# Optimizing a nanobody against a bacterial nucleotidyl transferase domain: a swap-by-swap walkthrough

The target is a nucleotidyl transferase domain-containing protein from Pseudomonadota, possibly one domain of a longer chain. Enzymes of this class move a nucleotide onto another molecule.

Target sequence: MKVKTALILCAGLGKRLNPLTLEKPKPLLELNNTTLLENTINLIKKLGIKKIFLNTFHLKDQISDYLKKKKFDISIDIISDGHEILDTGGGIRNMINNSKEKDFLIFNPDTIWDSNYLKSIKQMNEFFENNNIKNILLVVNKKLSFDKKLKGDFNLKKNLLSRNTENEYIYTGCQIFSKDLLNNNQKKIFSVTEIWNELIAKNSLFGFDSSSKFYHLTDLEIYNKLLKDY

The binder is a nanobody, and both chains are numbered sequentially as shown, so antibody numbering schemes don't apply.

Starting nanobody: QVKLEESGGGLVQAGRSLRLSCAASEHLSSFLMMGWFRQAPGKERESVAVIDIDSGDTSYADSVKGRFTISRDNAKKTLYLQMNSLKPEDTAVYYCAASPRRKPGRLSWGQGTQVTVSS

The predicted pose of the binder on its target:
């Protein structure tokens, strides 16, 4: 893979898991004695990536302490979002500004990543490289979602994403993102969805269909079900 | 440094009510979220209730839903926990905590107030 650096989005407040997440950052919540963050890091390592940036905001001292104790055998740089909420796009820009790389794998740790995603992510990366594109989102049909309340984010036709009144595919939280996508957006605080909306308008937001069952830690109800069933 | 001071704890008979207060040294708008926690003897501290300062949205532990209500008074810089239909299982030291908006590295904590529910 030409992509050599991954980004992990750890700056969220996790409000839908309150009251639990006031005291504990969502990436450090556990399933089967493993944190969401560790699951994500382990998948990144299995992809052969050797460099991680992750951003922090809410309870950032706990995330840094956790990483010091775990001593993962991979280079991890912690990038603080500072004193204000940057949103997803702002956090991505802040991390990318610390790298000389052009293209990044981005992971939301809220998805329970496991080895079933390795093949899909490698195939998505092949598509990205072979087509010289600047973006691609890993999506999954909502029928494969453990959380049946999740509505679709997109429709997918021949690797192009669009939106209609009814949408069949969920964004999994994994994407390939070129820094060139930031060239026309100078905002400090913004959602990555602003970039996606611009790309949809140009018929250039790409998607790759994952065949994997999708487990996302949406809210406290889903977390309690996952603790029992996963 | 943010200071949080709990009050209103005490001994109360099961089935009765109690209201806890948490006075903050700063305007509550300086926080993203505030909440109540409790720790019973020999047990880990558990979250009880949280309020999002911006939206006013509230969340509760299952064990207290329908009995406890979190609220606030911005003018008095005070967070409240109304505890109705108290049970002996509610016996604990209750702590107020806040997530500072500008220094999000850790929570600010109060010193705690004892609530004892007799049967």
């Amino acid at each position: 893979m030409k992509v050599k650096t991954a980004l992990i989005l750890c700056a969220g407040l996790g409000k839908r898991l309150n009251p639990l997440t006031l005291e504990k950052p969502k990436p450090l919540l556990e399933l089967n004695n493993t944190t969401l963050l560790e699951n994500t890091i382990n998948l990144i390592k299995k992809l052969g990536i050797k460099k991680i940036f992750l951003n922090t905001f809410h309870l950032k001292d706990q995330i840094s302490d956790y990483l010091k104790k775990k001593k993962f055998d991979i280079s991890i740089d912690i990038i603080s979002d500072g004193h204000e909420i940057l949103d997803t796009g702002g956090g991505i820009r802040n991390m990318i500004n610390n790298s000389k790389e052009k293209d990044f794998l981005i992971f939301n740790p809220d998805t329970i990543w496991d080895s079933n995603y390795l093949k899909s992510i490698k195939q998505m990366n092949e598509f990205f490289e072979n087509n010289n594109i600047k973006n691609i989102l890993l999506v999954v049909n909502k029928k494969l979602s453990f959380d049946k309340k999740l509505k679709g984010d997109f429709n997918l036709k021949k690797n192009l994403l669009s939106r209609n009144t009814e949408n069949e595919y969920i964004y999994t939280g994994c994407q390939i993102f070129s820094k060139d996508l930031l060239n026309n957006n100078q905002k400090k605080i913004f959602s990555v969805t602003e970039i996606w909306n611009e790309l949809i308008a140009k018929n250039s937001l790409f998607g790759f269909d994952s065949s994997s069952k999708f487990y996302h830690l949406t809210d406290l109800e889903i977390y309690n079900k996952l603790l029992k069933d996963y | 440094q943010v200071k949080l001071e709990e009050s209103g704890g005490g001994l109360v008979q099961a089935g009765r009510s109690l209201r806890l207060s948490c006075a903050a040294s700063e305007h509550l708008s300086s926080f993203l979220m505030m909440g109540w926690f409790r720790q019973a003897p020999g047990k880990e501290r558990e979250s009880v209730a949280v309020i999002d300062i911006d939206s006013g949205d509230t969340s509760y532990a299952d064990s207290v839903k329908g009995r406890f209500t979190i609220s606030r008074d911005n003018a008095k810089k005070t967070l409240y926990l109304q505890m109705n239909s108290l049970k002996p299982e509610d016996t604990a030291v209750y702590y107020c905590a806040a997530s500072p908006r500008r220094k999000p590295g850790r929570l600010s904590w109060g010193q705690g107030t004892q609530v004892t529910v007799s049967s």

All structures and outcomes here are computed, by comparing how a prediction model rates each interface; none are measured.

In the starting model, the nanobody sits over a target patch with a greasy middle and a charged rim. From CDR1, L32 rests on target F57 and M33 on target L22. From CDR2, V50 covers target N18, P19 and L22, S59 touches N18, and D52 forms a salt bridge with K15. CDR3 lies along target residues 57 to 61: P104 and G105 pair with it backbone to backbone, R106 forms a salt bridge with D61, and L107 fills in against L22, E23 and L59. The framework helps too, with F37, R45, S47 and W109 around P19, L22 and E23.

Each round applies its swaps to the working design, meaning the best so far.

## Round 1: G35I + D52A + R106Q

The predicted consequence of G35I + D52A + R106Q is much weaker binding, so the start remains the working design. D52 and R106 hold the salt bridges to target K15 and D61, while G35 in CDR1 only grazes L22. The model finds no placement it trusts for the variant. A and Q are both uncharged, so losing two charge pairs is a likely factor, though G35I can't be ruled out.

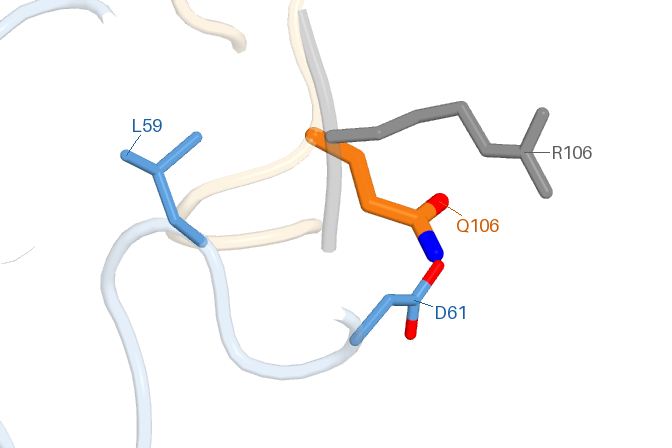
R106Q near target L59 and D61, laid onto the earlier pose, with the old side chain gray, the new one orange and the target's residues blue. Throughout, dashed lines are the polar contacts of just the one model drawn; the text counts only contacts that most of the models share.

## Round 2: L32I + D52S + R106K

Scored as a set, L32I + D52S + R106K gets a strongly detrimental predicted verdict and is dropped. L32 sits on target F57, and the other two positions are again the partners of K15 and D61. No reliable pose comes back. K keeps the positive charge at 106, whereas S gives up the negative charge facing K15, so D52S is a plausible contributor. The round doesn't isolate it.

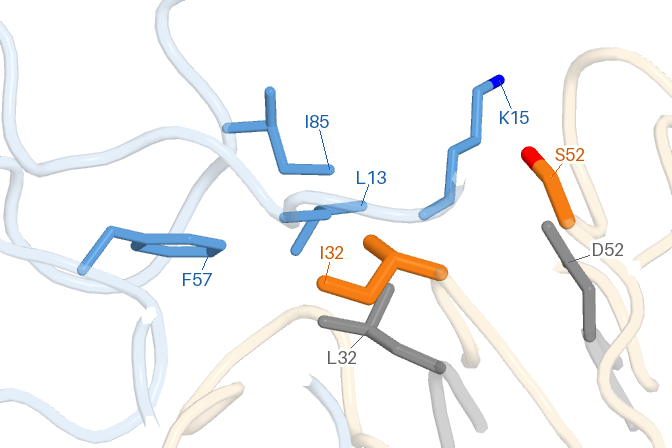
L32I and D52S, with target residues L13, K15, F57 and I85.

## Round 3: G105Y

Predicted affinity for the target after G105Y is sharply reduced, and the swap is not kept. G105 is in the middle of CDR3, where its backbone bonds to the backbone of target K60 and D61. With Y there, the model can't settle on a docked arrangement. This is a single swap, so the effect belongs to it. G has no side chain and Y a large one, which probably leaves too little room for that close backbone pairing.

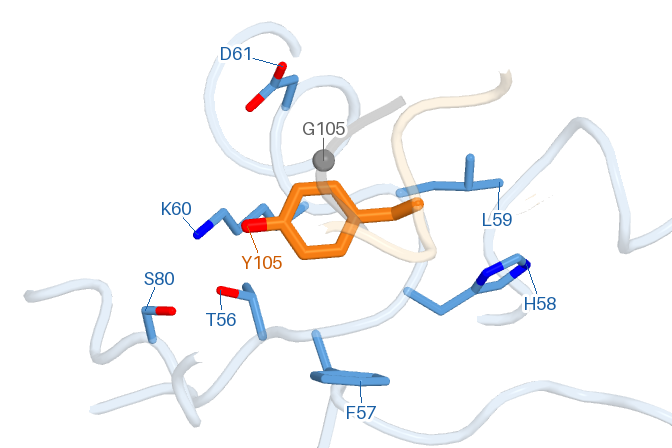
G105Y laid onto the earlier pose, with target residues T56, F57, H58, L59, K60, D61 and S80.

## Round 4: M34L + A97L + L107M

Once M34L + A97L + L107M is adopted, the binder is predicted to hold the target far more loosely, so the working design is unchanged. M34 and A97 make only slight contact with target L22, while L107 lies against L22, E23 and L59. The variant has no dependable pose. All three swaps keep greasy side chains, so polarity doesn't explain the drop. The contacts don't show which swap is responsible.

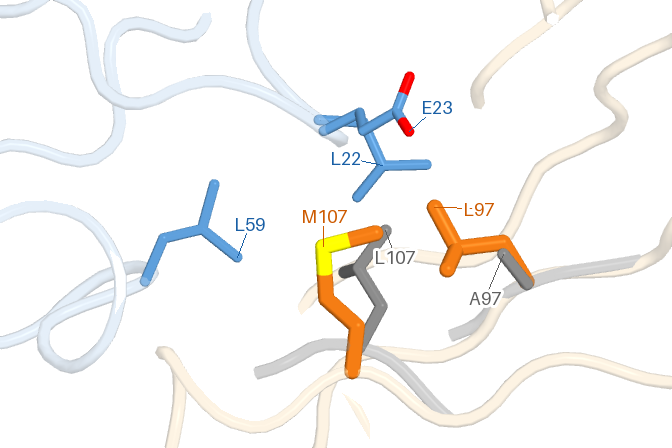
L107M and A97L laid onto the earlier pose, with target residues L22, E23 and L59.

## Round 5: S59N + G105R + L107Y

The predicted consequence of S59N + G105R + L107Y is a large loss of binding, and none of the three is carried forward. S59 touches target N18 from CDR2, G105 pairs with the K60 and D61 backbone, and L107 covers L22, E23 and L59. The interface is no longer modelled with confidence. R is another big side chain in place of G105, so crowding is again a reasonable guess, but the other two swaps may share the blame.

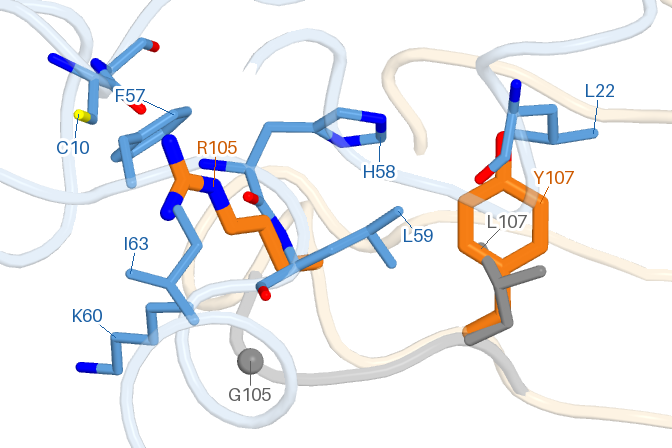
L107Y and G105R laid onto the earlier pose, with target residues C10, A11, L22, F57, H58, L59, K60 and I63.

## Round 6: P104F

Scored alone, P104F gets a strongly detrimental predicted verdict, and P stays. P104 rests on target F57, and its backbone bonds to the backbone of L59. An aromatic F might be expected to enjoy a neighbor like F57, yet the model gives no convincing pose. The extra bulk of F may contribute, but the old contacts don't really explain so large a drop.

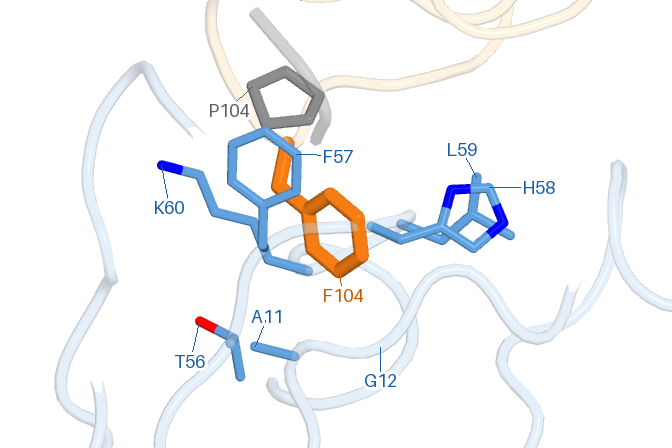
P104F laid onto the earlier pose, with target residues A11, G12, T56, F57, H58, L59 and K60.

## Round 7: D52K + S59A + S99K

Predicted affinity for the target after D52K + S59A + S99K is greatly reduced, so the working design is still the start. D52 is the partner of target K15, S59 touches N18, and S99 in CDR3 brushes L22 and H58. No trustworthy complex emerges. D52K sets a positive charge against the positive K15, which should repel it, although the two S swaps are not tested separately.

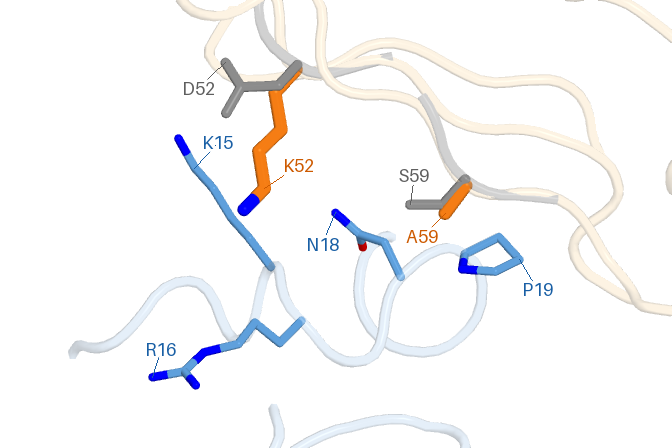
D52K and S59A laid onto the earlier pose, with target residues K15, R16, N18 and P19.

## Round 8: P104V

Once P104V is adopted, the binder is predicted to grip the target much more loosely, and the swap is discarded. The contacts at stake are the same as in P104F: F57 and the L59 backbone. V is compact and greasy, yet the model still can't commit to a pose. Bulk alone therefore doesn't account for position 104, and the contacts leave the cause open.

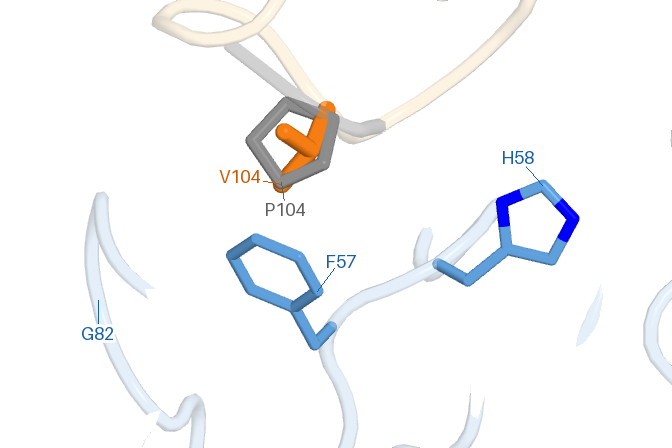
P104V, with target residues F57, H58 and G82.

## Round 9: L32I + M33Q + K103N

The predicted consequence of L32I + M33Q + K103N is severely weakened binding, so all three are set aside. L32 sits on target F57 and M33 on L22, while K103 in CDR3 has no steady partner. The model loses its confident placement. M33Q puts a polar side chain against greasy L22, which may hurt, but the swaps come as a set and no single one can be blamed.

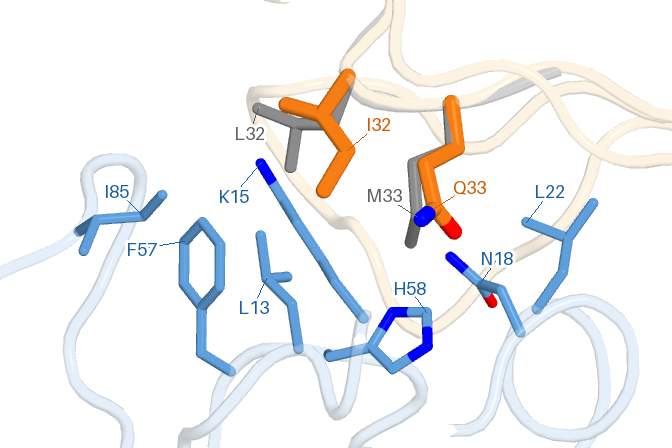
M33Q and L32I laid onto the earlier pose, with target residues L13, K15, N18, L22, F57, H58 and I85.

## Round 10: S59Y + P104K + L107F

Scored together, S59Y + P104K + L107F gets a strongly detrimental predicted verdict, and the start remains in place. These positions contact target N18 (S59), F57 and L59 (P104), and L22, E23 and L59 (L107). The resulting pose can't be relied on. All three new side chains are larger than the old ones, so crowding is possible, but their effects can't be separated.

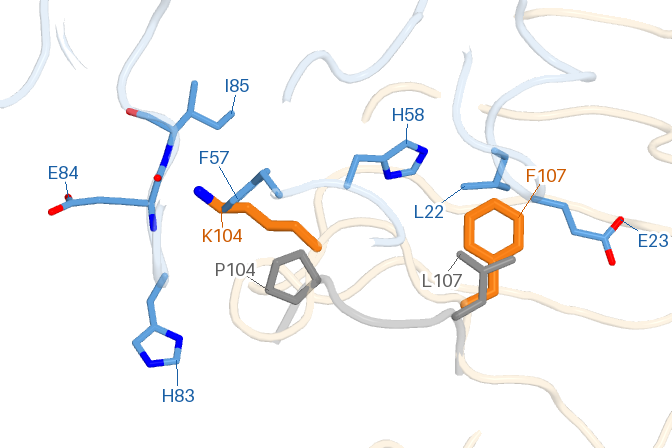
P104K and L107F laid onto the earlier pose, with target residues L22, E23, F57, H58, H83, E84 and I85.

## Round 11: D52E

Predicted affinity for the target after D52E is improved, and E52 joins the working design. D52 lies against target K15 and forms a salt bridge with it, and E52 is modelled doing both as well. The listed contacts are the same, so they don't explain the gain. E has the same charge on a slightly longer side chain, and that extra reach may suit K15 better.

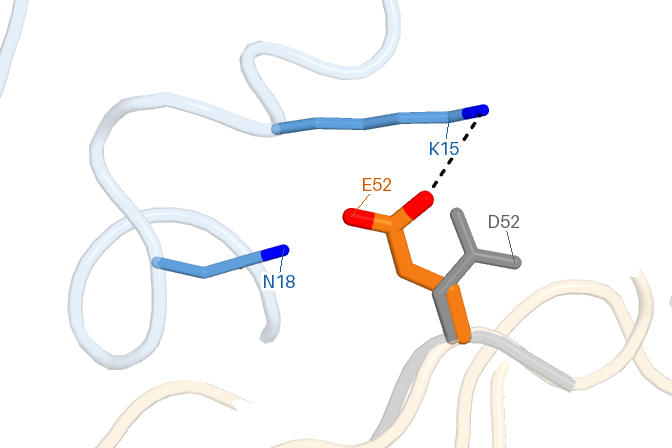
D52E, with target residues K15 and N18.

## Round 12: M33R + S99L + P104T

Once M33R + S99L + P104T is adopted, the binder is predicted to bind the target more tightly, and all three swaps are carried forward. M33 had covered target L13 and L22. R33 keeps L22, adds H58, and hydrogen-bonds to N18, H58 and the backbone of L13 and T21. T104 stays on F57, keeps the backbone pairing with L59 and extends it to K60, and its side chain now bonds to the F57 backbone. L99 makes only light contact with H58 and L59. Nearby, E52 trades its salt bridge with K15 for a hydrogen bond to N18, though it still touches K15. The new polar contacts of R33 and T104 probably help, but the shares of the three swaps are unknown.

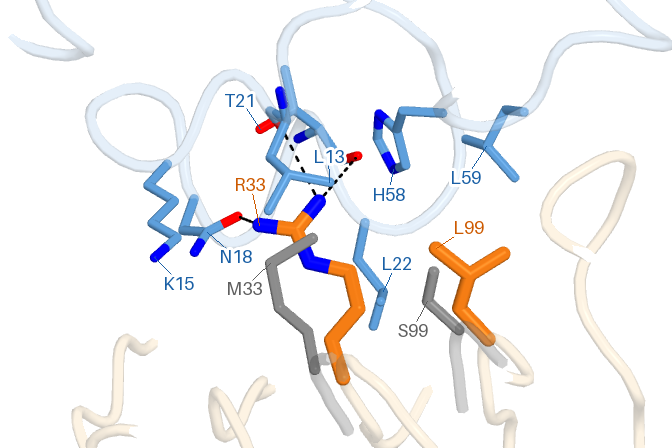
M33R and S99L, with target residues L13, K15, N18, T21, L22, H58 and L59.

## Round 13: M34I + V50F + L99Q

The predicted consequence of M34I + V50F + L99Q is a steep loss of binding, so the working design keeps M34, V50 and L99. V50 is the busiest of the three, lying against target N18, P19 and L22, whereas M34 and L99 have only marginal contacts. No pose is modelled with confidence. F is much larger than V and may not fit in that spot, though the other swaps cloud the reading.

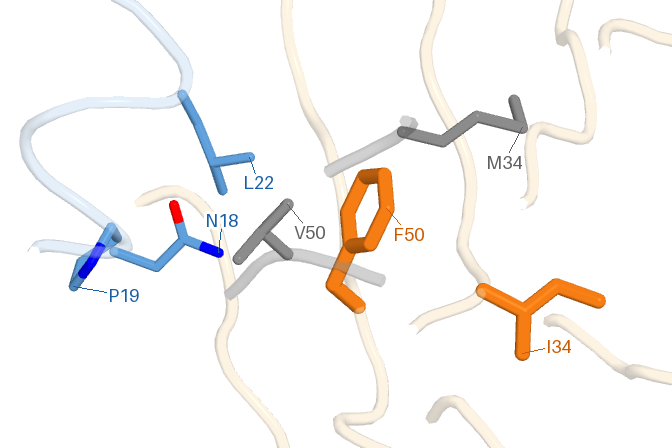
V50F and M34I, with target residues N18, P19 and L22.

## Round 14: E52D + L99F + R102K

Scored as a trio, E52D + L99F + R102K gets a strongly detrimental predicted verdict and goes no further. E52 touches target K15 and bonds to N18, L99 skims H58 and L59, and R102 in CDR3 rests on H83. The model no longer backs any one arrangement. E52D shortens the side chain that reaches K15 and N18, which fits the earlier gain from D52E, but it isn't isolated here.

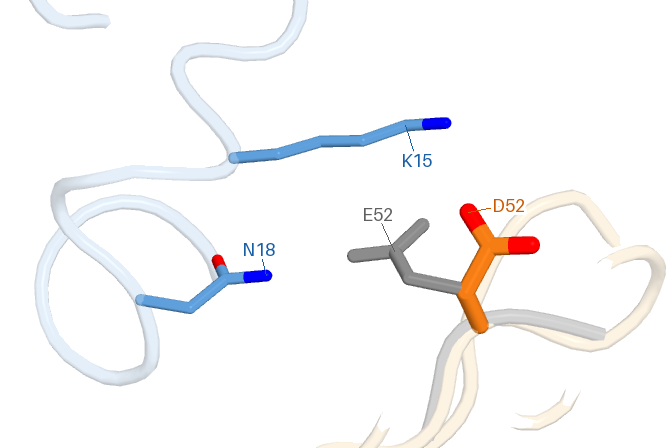
E52D laid onto the earlier pose, with target residues K15 and N18.

## Round 15: L32I + S55D + K103N

Predicted affinity for the target after L32I + S55D + K103N is improved, and the set enters the working design. I32 stays on target F57 and also reaches L13. S55 in CDR2 had no steady partner, while D55 forms a salt bridge with K15. N103, like K103, has none. R33 gains contact with L13 but loses its hydrogen bond to N18, and G105 loses its backbone bond to K60. The opposite charges of D55 and K15 offer the clearest likely reason, although the swaps arrive together.

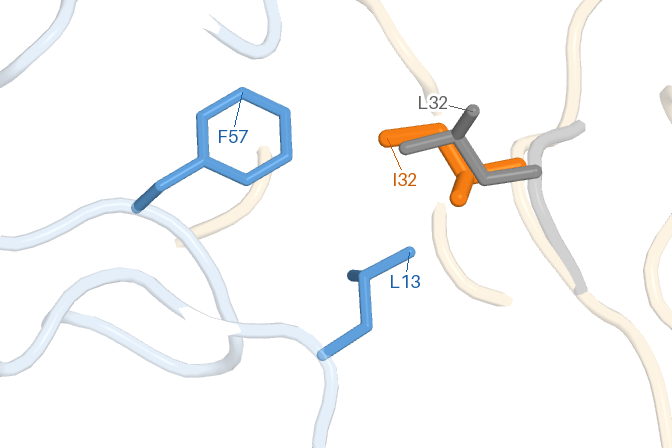
L32I, with target residues L13 and F57.

## Round 16: G35K

Once G35K is adopted, the binder is predicted to hold the target far more loosely, so G35 stays. G35 only skims target L22. In the variant the nanobody docks differently, and the K35 side chain bonds to the backbone of target K228 and Y230, away from the original patch. A long, charged side chain beside greasy L22 is probably unwelcome.

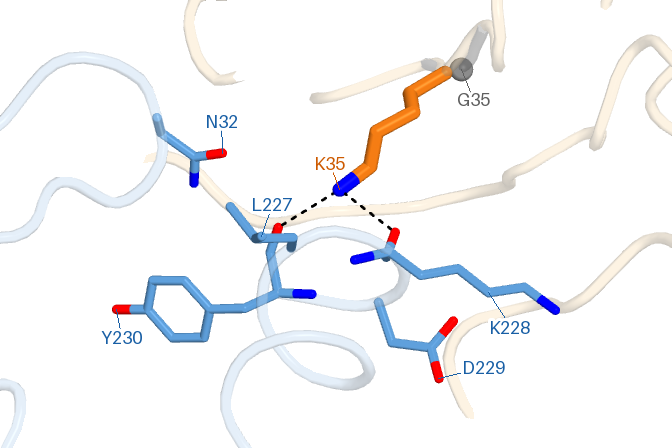
G35K with the old binder laid onto the new pose, and target residues N32, L227, K228, D229 and Y230.

## Round 17: E52D + R102S + G105M

The predicted consequence of E52D + R102S + G105M is drastically weaker binding, and the working design stands. E52 touches target K15 and bonds to N18, while R102 and G105 use their backbones to bond H83 and D61. The model has no firm pose for the variant. M is another sizeable side chain in place of G105, so lack of space is again a fair inference, with the other two swaps as possible contributors.

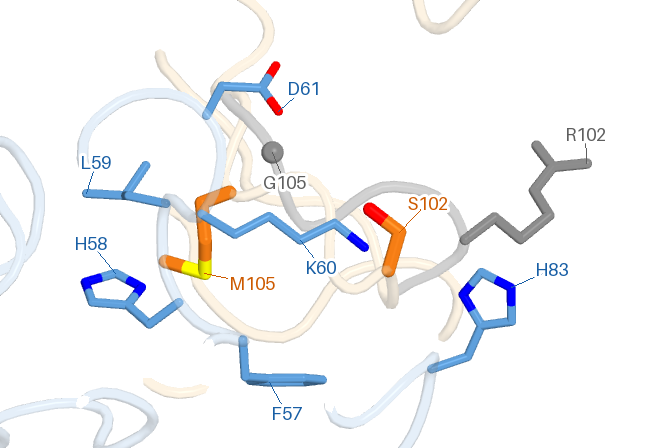
G105M and R102S laid onto the earlier pose, with target residues F57, H58, L59, K60, D61 and H83.

## The best design overall

The best design is the one from L32I + S55D + K103N. It differs from the start by L32I, M33R, D52E, S55D, S99L, K103N and P104T, and is predicted to be far better than the start.

Final nanobody: QVKLEESGGGLVQAGRSLRLSCAASEHLSSFIRMGWFRQAPGKERESVAVIEIDDGDTSYADSVKGRFTISRDNAKKTLYLQMNSLKPEDTAVYYCAALPRRNTGRLSWGQGTQVTVSS

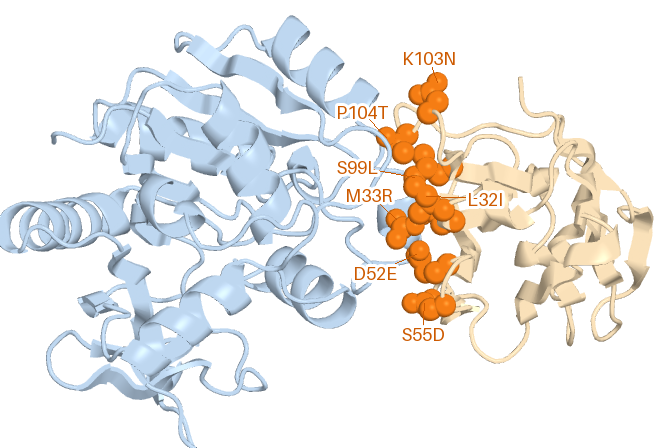
The whole final complex, with the target pale blue, the binder pale orange and the side chains that differ from the start as orange spheres.

## What this target wants from a binder

The predictions favor negative charge in CDR2 facing target K15. E at 52 has the firmest support, since D52E helps on its own, and every set that puts A, S, K or D there fails. D55 adds a salt bridge to K15, but it arrives with other swaps.

In CDR1, they favor a branched greasy residue at 32 against L13 and F57. Both L and I appear in working designs, and I32 also appears in sets that fail. R33 suits the mix of greasy and polar groups around L13, T21, L22 and H58, though it is only tested in company. G35 is best left alone.

In CDR3, G105 is the position to protect: Y fails alone, and R and M fail in sets. Position 104 is subtler. F and V fail alone and K fails in a set, while T, which can bond to the F57 backbone, appears in a set that gains. Keeping L107 against L22 and L59, and R106 opposite D61, is also favored, since every set that changes either one fails. The same caution applies to V50 and S59, which lie along N18.

The main things to avoid, then, are bulk at G105, positive charge facing K15, and casual changes to CDR3 residues that already fit. Whether any of these designs binds in reality remains unknown.